# Designing a minibinder against a CENP-V/GFA domain protein

The target is a CENP-V/GFA domain-containing protein from Pseudomonadota.

Target sequence: MSEKYFATGQCLCGKISYTIFAPPRVMSQCHCDDCRKATGTGHASNAFFKQQDVQIIGEPRSYDSVADSGSIVTRYFCPVCGSLLFGALGGIKNVLAVAVGSLDDSSWFKPSVIVYNKRKPHWDFMDPDIPTYAEMPPSVVKK

Starting binder: QKKFTPEEIMEILRKALRKNGNPEKAYEEFIKELKELGEVEDEDELFDSNLEVFQRIVLYFFH

Co-folded model of the target and the binder:
């Protein structure tokens, strides 16, 4: 049986895999401290999907942290190999961030925004054509 | 009923955030208010019809 899908991915050891059935709504990159520590590199690269469009096989483990907004961010990783796979927002249930590095084919990833550029390590070279903000875009910050 | 602009929708969220110290509860009230105003039938309609609002919300809450 074949089903149409948009993308697939997996952790390093393959014990957790996923299939995505629709394109992402948002694609972004972030240099904030949490994102660097969670990924172990200079930035996170995330594609945001409807949770219902992502089918997960296997049992990721989670870690909760509190974002600058005060909301809880839950990051999901493989407990066997450590691969970071997903991020979820406690108050927003039908949204799932997918760590782009876990995709089998990420050639479609074209981020529309880079945030927290003031936290960017100097060695972490980024595409200069992507709209980039020191913290958040002005339209996002509260008044 | 008239559709709100992305900025008007975000202002409703900001008011809910100022009223409620718990951002997750504030988000719940924001969705409830949009439903009561007839702007959306559910959260999925909001995000399907307003990608700009979706982007603003996930960037804010995720970071």
């Amino acid at each position: 049986m074949s089903e149409k899908y948009f993308a697939t991915g997996q952790c390093l050891c393959g014990k957790i895999s996923y299939t995505i059935f629709a394109p992402p709504r948002v694609m972004s990159q972030c240099h904030c401290d949490d994102c660097r520590k969670a990924t172990g590199t200079g930035h996170a690269s995330n594609a945001f999907f409807k949770q219902q469009d992502v089918q997960i096989i296997g049992e990721p483990r989670s870690y909760d942290s509190v974002a600058d907004s005060g909301s809880i961010v839950t990051r999901y990783f493989c407990p066997v190999c450590g691969s970071l796979l997903f991020g979820a927002l406690g108050g927003i249930k039908n949204v799932l961030a997918v760590a782009v590095g876990s995709l089998d084919d990420s050639s479609w990833f074209k981020p529309s925004v880079i945030v927290y550029n003031k936290r960017k390590p100097h060695w972490d070279f980024m595409d200069p054509d992507i709209p980039t903000y020191a913290e958040m875009p002005p339209s996002v910050v509260k008044k | 009923q008239k559709k709100f602009t992305p900025e008007e929708i975000m202002e409703i969220l900001r008011k809910a955030l100022r009223k409620n110290g718990n951002p997750e509860k504030a988000y719940e009230e924001f969705i409830k208010e949009l439903k009561e105003l007839g702007e959306v039938e559910d959260e999925d309609e909001l995000f399907d019809s307003n990608l700009e609002v979706f982007q603003r919300i996930v960037l804010y809450f995720f970071h």

All structures and binding changes here are computed predictions, unconfirmed by measurement.

## Trial 1: P to A at position 23, F to L at 62

Binder P23 touches target G70 and S71; binder F62 contacts target F48, V73, G87, L89 and A97. What do these substitutions do to binding?

Result: They impair predicted binding, so the starting binder remains the working design. A23 keeps proline's contacts, while L62 retains only V73 and L89. Reduced packing or lost proline rigidity could be responsible.

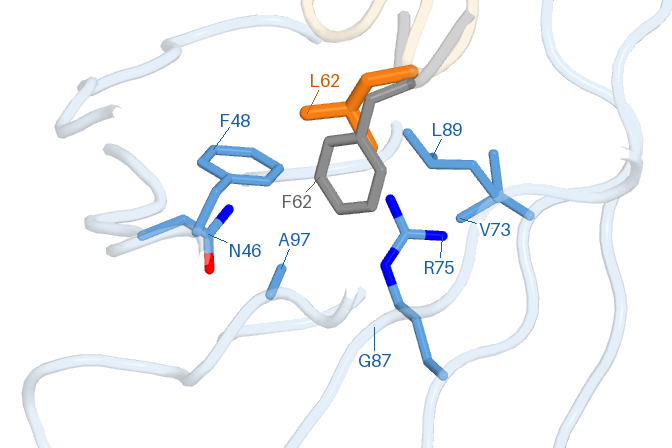
F to L at 62 near target F48, V73 and L89, with old side chains gray, new ones orange and target residues blue. Only one of the repeated predictions is pictured each time, with dashes for its possible hydrogen bonds; the text follows the consensus of the predictions, so the two can differ.

## Trial 2: E to Q at position 24, F to I at 61

Binder E24 touches target I72, G90 and G91; binder F61 contacts target S69, S71, L89 and I92. Does this pair favour binding or disfavour it?

Result: The prediction disfavours it. Q24 loses G91, and I61 loses S71. Isoleucine may fill the ring's space poorly.

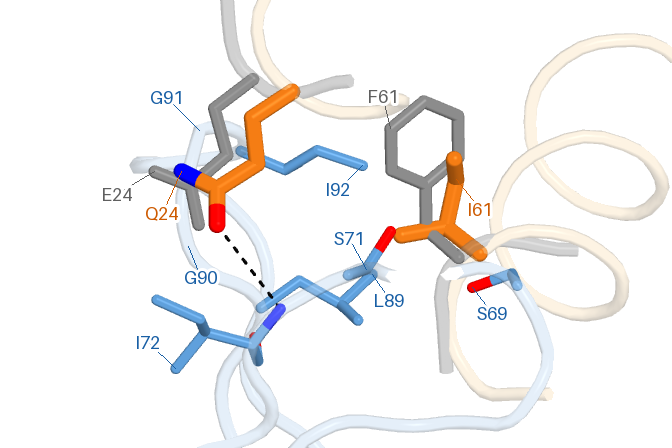
Substitutions at 24 and 61 beside target S71, G91 and I92.

## Trial 3: E to R at position 24, H to F at 63

Binder E24 hydrogen-bonds to target I72's backbone; binder H63 meets target C30, D68 and M136. Is this a gain-of-affinity pair?

Result: No, predicted affinity falls. F63 adds target C35, F48 and V115, but R24 loses the hydrogen bond. The charge reversal may outweigh the added packing.

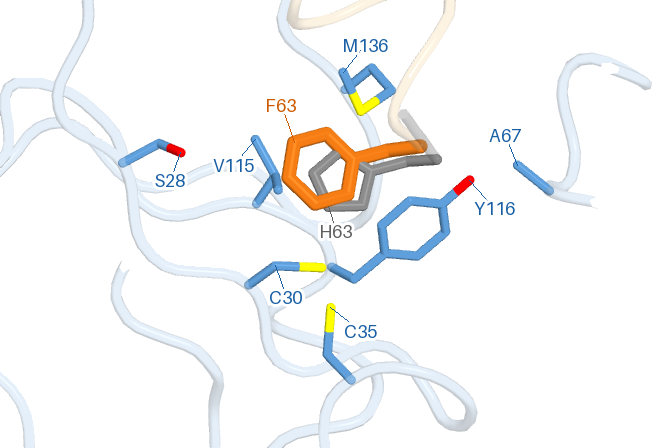
H to F at 63 among target C30, C35, V115 and M136.

## Trial 4: F to L at position 54, V to I at 58, F to M at 62

Binder F54, V58 and F62, in helix 4, all touch target F48, with V26, L89 and V95 in the same patch. How do the substitutions alter the interaction?

Result: The modelled interaction is enhanced, making this the working design. L54 and M62 touch less of the target, while I58 trades V95 for V26 and L89. The three may fit this hydrophobic surface better together.

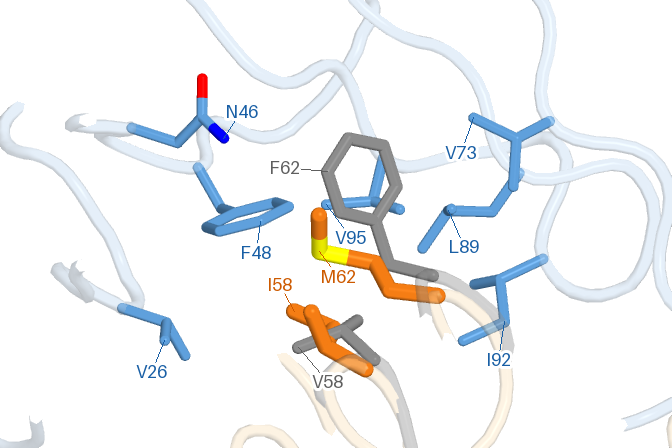
Substitutions at 58 and 62 against target V26, F48 and L89.

## Trial 5: R to A at position 14, L to V at 17, I to A at 58, H to N at 63

Binder R14 hydrogen-bonds to target S139, and binder L17 has no steady contact. Binder I58 and H63 rest against target F48 and M136, respectively. What happens to binding?

Result: It is predicted to weaken greatly, with no reliable bound structure. Shrinking I58 plausibly leaves a cavity, though any of the four could contribute.

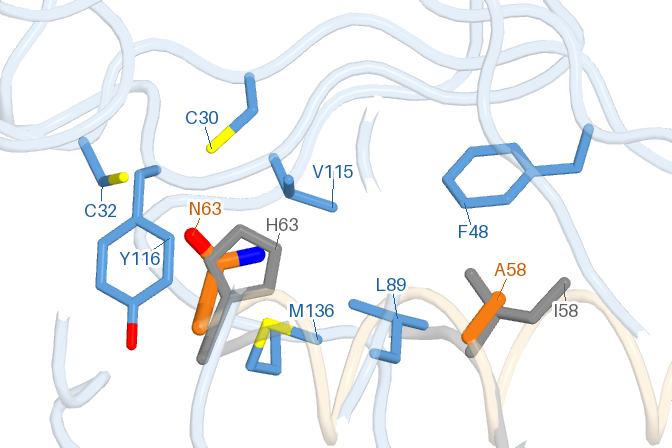
Substitutions at 58 and 63 near target F48, L89 and M136.

## Trial 6: Q to D at position 55, R to S at 56, H to L at 63

Binder Q55 contacts target V26 and S112, binder R56 target S139 and V140, and binder H63 the backbone of target D68 and S69. Is binding favoured or disfavoured?

Result: Strongly disfavoured, by prediction. D55 gains a salt bridge to target R25, but S56 only grazes V140 and L63 loses its backbone hydrogen bonds. Helix 4 probably sits less securely.

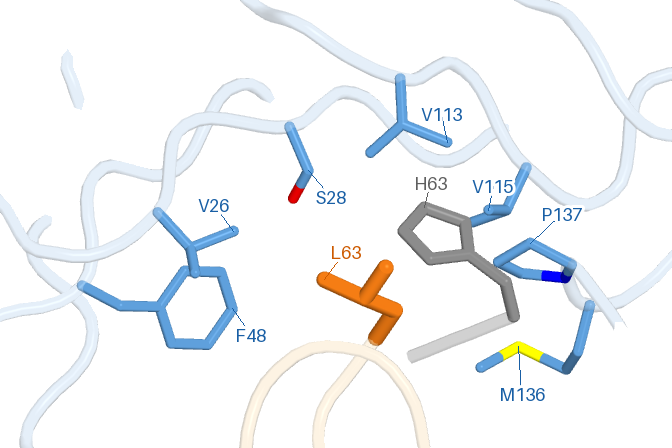
H to L at 63 near target F48, V115 and M136, with the old binder overlaid on the new pose.

## Trial 7: E to D at position 7, N to H at 50, Q to M at 55, I to V at 57

Binder E7 brushes target S139, and binder N50 lacks steady contact. Binder Q55 meets target V26 and S112; binder I57 meets target I92. Does affinity rise?

Result: Yes, predicted affinity improves, and all four carry forward. M55 exchanges the S112 hydrogen bond for packing on target V113; the others' contacts are unchanged. Methionine plausibly suits these valines better.

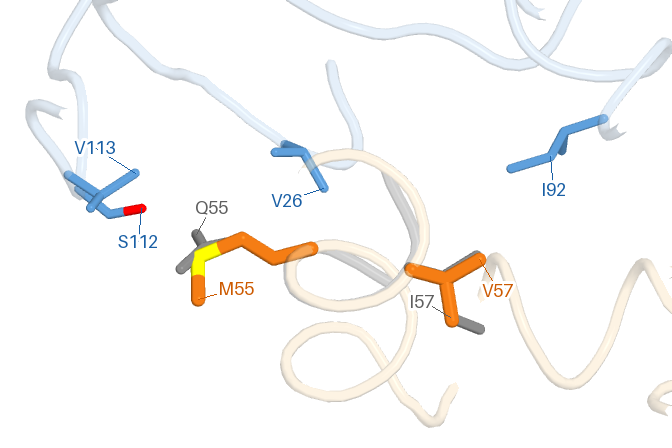
Substitutions at 55 and 57 near target V26, I92 and V113.

## Trial 8: R to Y at position 14, E to N at 43, R to F at 56

Binder R14 and R56 hydrogen-bond to target S139, and binder E43 to target N94. How does the interaction respond?

Result: The computed interaction is sharply diminished, and no dependable pose emerges. Aromatic rings may fit poorly where flexible arginines sat, but no substitution is isolated.

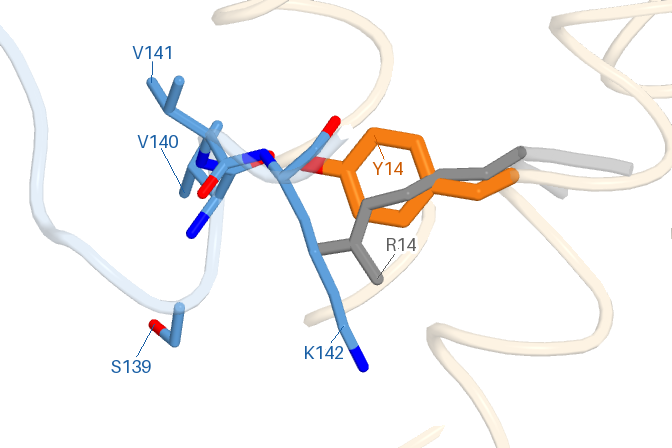
R to Y at 14 near target S139 and K142, overlaid on the earlier pose.

## Trial 9: Y to S at position 27, Y to I at 60

Binder Y27 lies against target G91 and I92, and binder Y60 against target S69. What is the effect on binding?

Result: Predicted binding is badly impaired. S27 hydrogen-bonds to G91 but loses I92, as does binder F61. I60 bonds to S69 through its backbone and touches target V140. Uncovering hydrophobic I92 may be the cost.

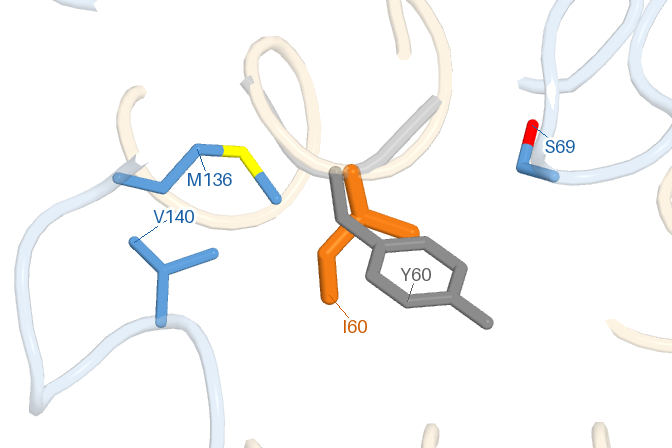
Y to I at 60 beside target S69 and V140.

## Trial 10: L to M at position 54, F to V at 61

Binder L54 covers target R25 and V26; binder F61 covers target S71 and I92. Do these substitutions favour binding?

Result: They heavily disfavour it in the model. M54 makes only glancing contacts, and V61 gains target L89 but loses S71. As in trial 2, a branched side chain may replace the ring poorly.

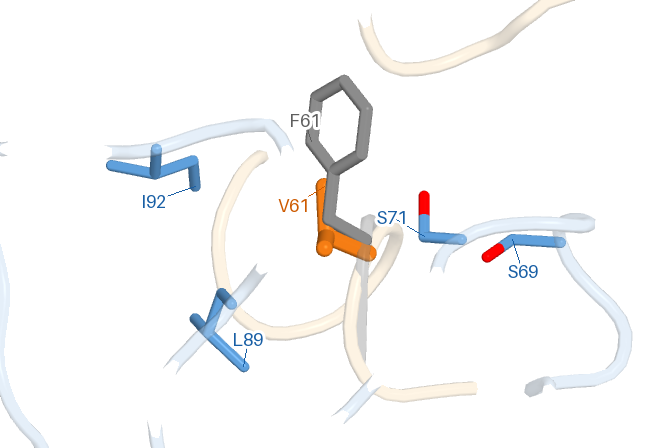
F to V at 61 near target S71, L89 and I92.

## Trial 11: Y to L at position 27, E to I at 52

Binder Y27 touches target G91 and I92; binder E52 has no steady partner. Is affinity gained?

Result: No, expected affinity drops steeply. I52 remains off the interface, and L27, like serine, misses I92. Tyrosine's reach probably matters here.

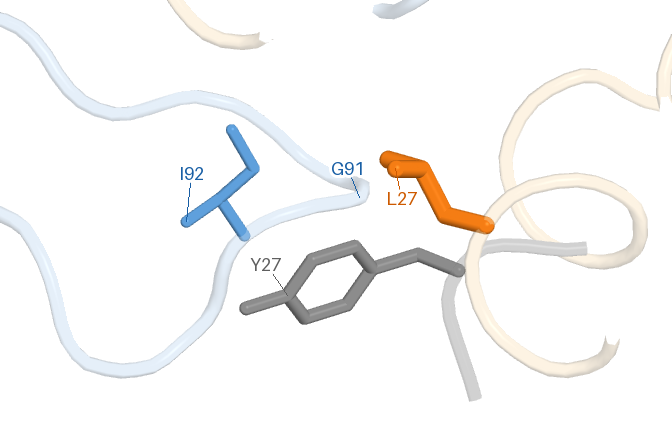
Y to L at 27 beside target G91 and I92.

## Trial 12: D to F at position 48, M to K at 55, R to E at 56, F to G at 61

Binder D48 forms salt bridges with target R25 and K50. Binder M55, R56 and F61 touch target V113, V140 and I92, respectively. How does the interaction change?

Result: The predicted interaction is greatly diminished, leaving no trustworthy pose. Charge pairing and hydrophobic packing probably suffer together.

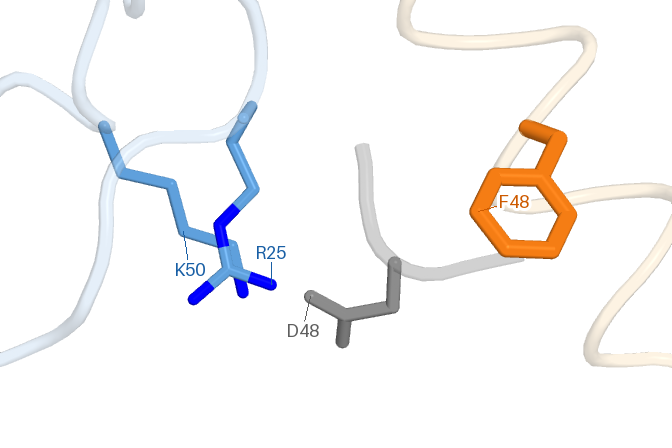
D to F at 48 near target R25 and K50, overlaid on the earlier pose.

## Trial 13: R to I at position 18, E to P at 24, Y to F at 60

Binder R18 grazes target K143, binder E24 touches target G90, and binder Y60 touches target S69. What becomes of binding?

Result: The model shows it impaired. I18 has no steady contact, P24 shifts to target G91, and F60 adds target V140. Contacts explain little; a second proline beside binder P23 might strain helix 2.

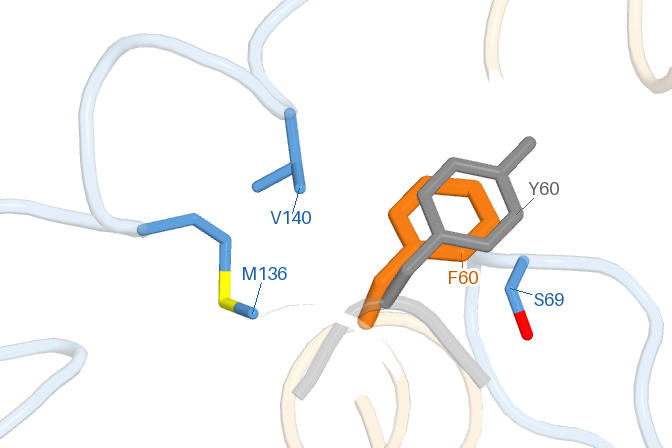
Y to F at 60 near target S69 and V140.

## Trial 14: L to F at position 13, L to F at 46

Binder L13 and L46, in helices 1 and 3, have no steady target contact. Does enlarging them favour binding or disfavour it?

Result: It favours predicted binding, and both join the working design. Neither ring engages the target, but binder D44, I58 and F61 gain target Q52, V95 and L89, respectively. Altered packing within the binder may position them better.

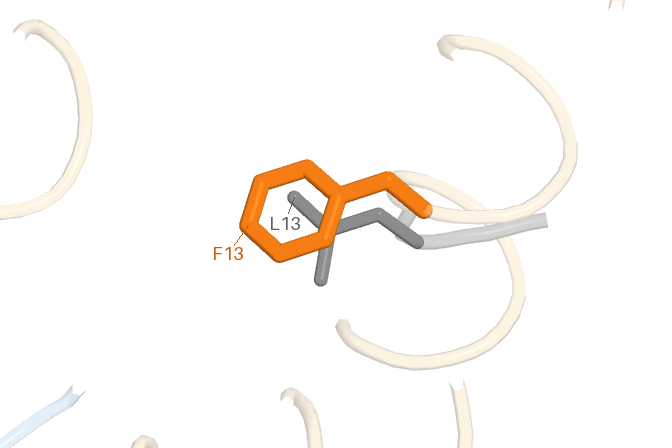
L to F at 13, with no target residue close enough to draw.

## Trial 15: D to E at position 7, L to D at 54, M to F at 55

Binder D7 brushes target S139, binder L54 contacts target R25 and V26, and binder M55 contacts target V26 and V113. Is this a gain-of-affinity combination?

Result: No, computed affinity falls sharply. E7 loses touch, F55 keeps both valines, and D54 only skims R25. Despite that positive neighbour, position 54 seems to need hydrophobic packing.

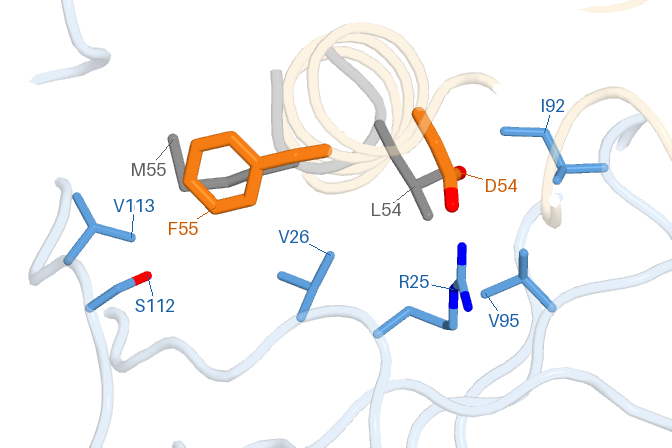
Substitutions at 54 and 55 near target R25, V26 and V113.

## Trial 16: R to E at position 14, F to L at 47

Binder R14 hydrogen-bonds to target S139's backbone; binder F47 touches target K50, I92, N94 and V95. How is the interaction altered?

Result: The modelled interaction is essentially unaltered, and the working design stays. E14 still bonds to S139, L47 keeps only K50, and binder R56 loses target S139 and V140. These contacts may be dispensable, or the effects may offset.

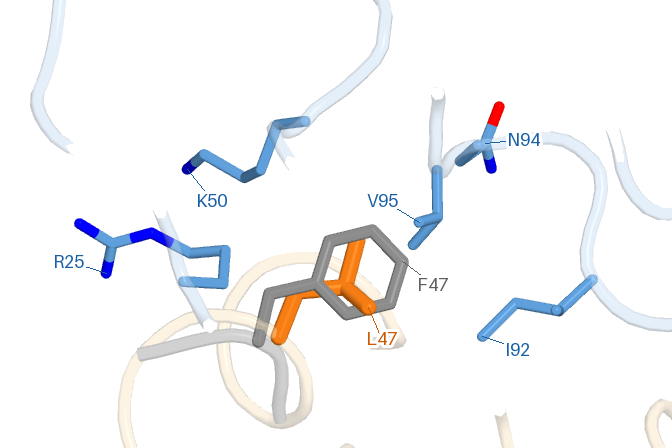
F to L at 47 near target K50, I92 and V95.

## Trial 17: Q to N at position 1, K to I at 2, K to Y at 3, F to L at 47

Binder Q1, K2 and K3 have no steady target contact; binder F47 spans target K50, I92, N94 and V95. Any effect on binding?

Result: Almost none is predicted, so nothing carries forward. The terminus stays off the target, and L47 again retains only K50, suggesting the ring is optional.

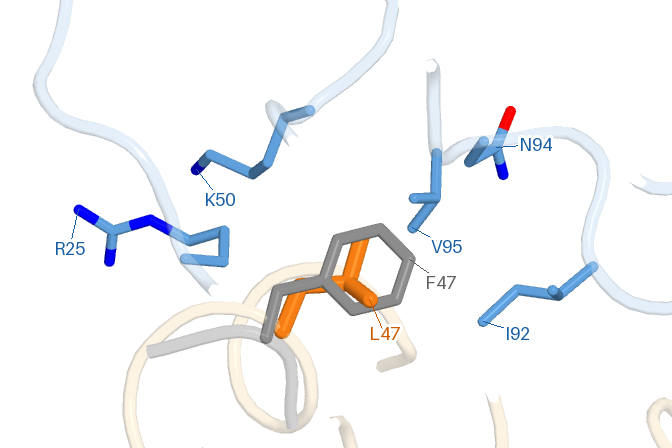
F to L at 47 beside target K50, N94 and V95.

## What does this target want from a binder?

The best design combines the substitutions of trials 4, 7 and 14 and is predicted to bind far better than the starting binder.

Final binder: QKKFTPDEIMEIFRKALRKNGNPEKAYEEFIKELKELGEVEDEDEFFDSHLEVLMRVILYFMH

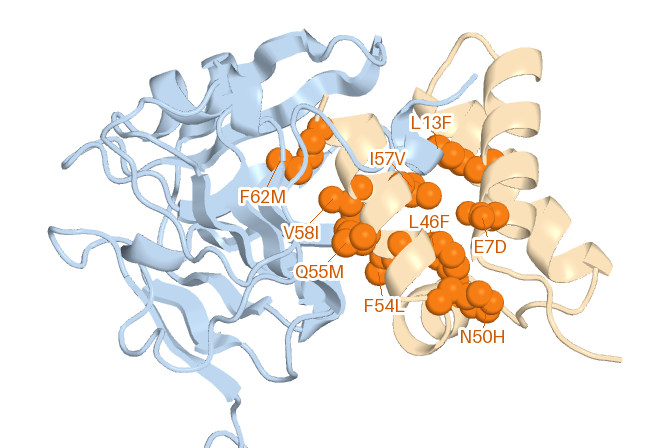
The final complex, with the target pale blue, the binder pale orange and substituted side chains as orange spheres.

Because substitutions come in groups, individual preferences are inferences. The predictions favour a hydrophobic face on binder helix 4, with L54, M55, I58 and M62 covering target V26, F48, L89 and V113. They also favour aromatic binder Y27 and F61 over target I92, with F13 and F46 supporting the interface indirectly.

Around this patch, the favoured designs keep acidic binder D48 against target R25 and K50, binder Y60 against target S69, and binder H63 bonded to the backbone of target D68 and S69. Binder positions 1 to 3 and 47 appear tolerant, and position 14 accepts glutamate.

The predictions discourage smaller side chains at binder 27 or 61, charge at 54 or 55, and replacing E24, R56 or H63. An added salt bridge or hydrogen bond does not appear to repay lost packing.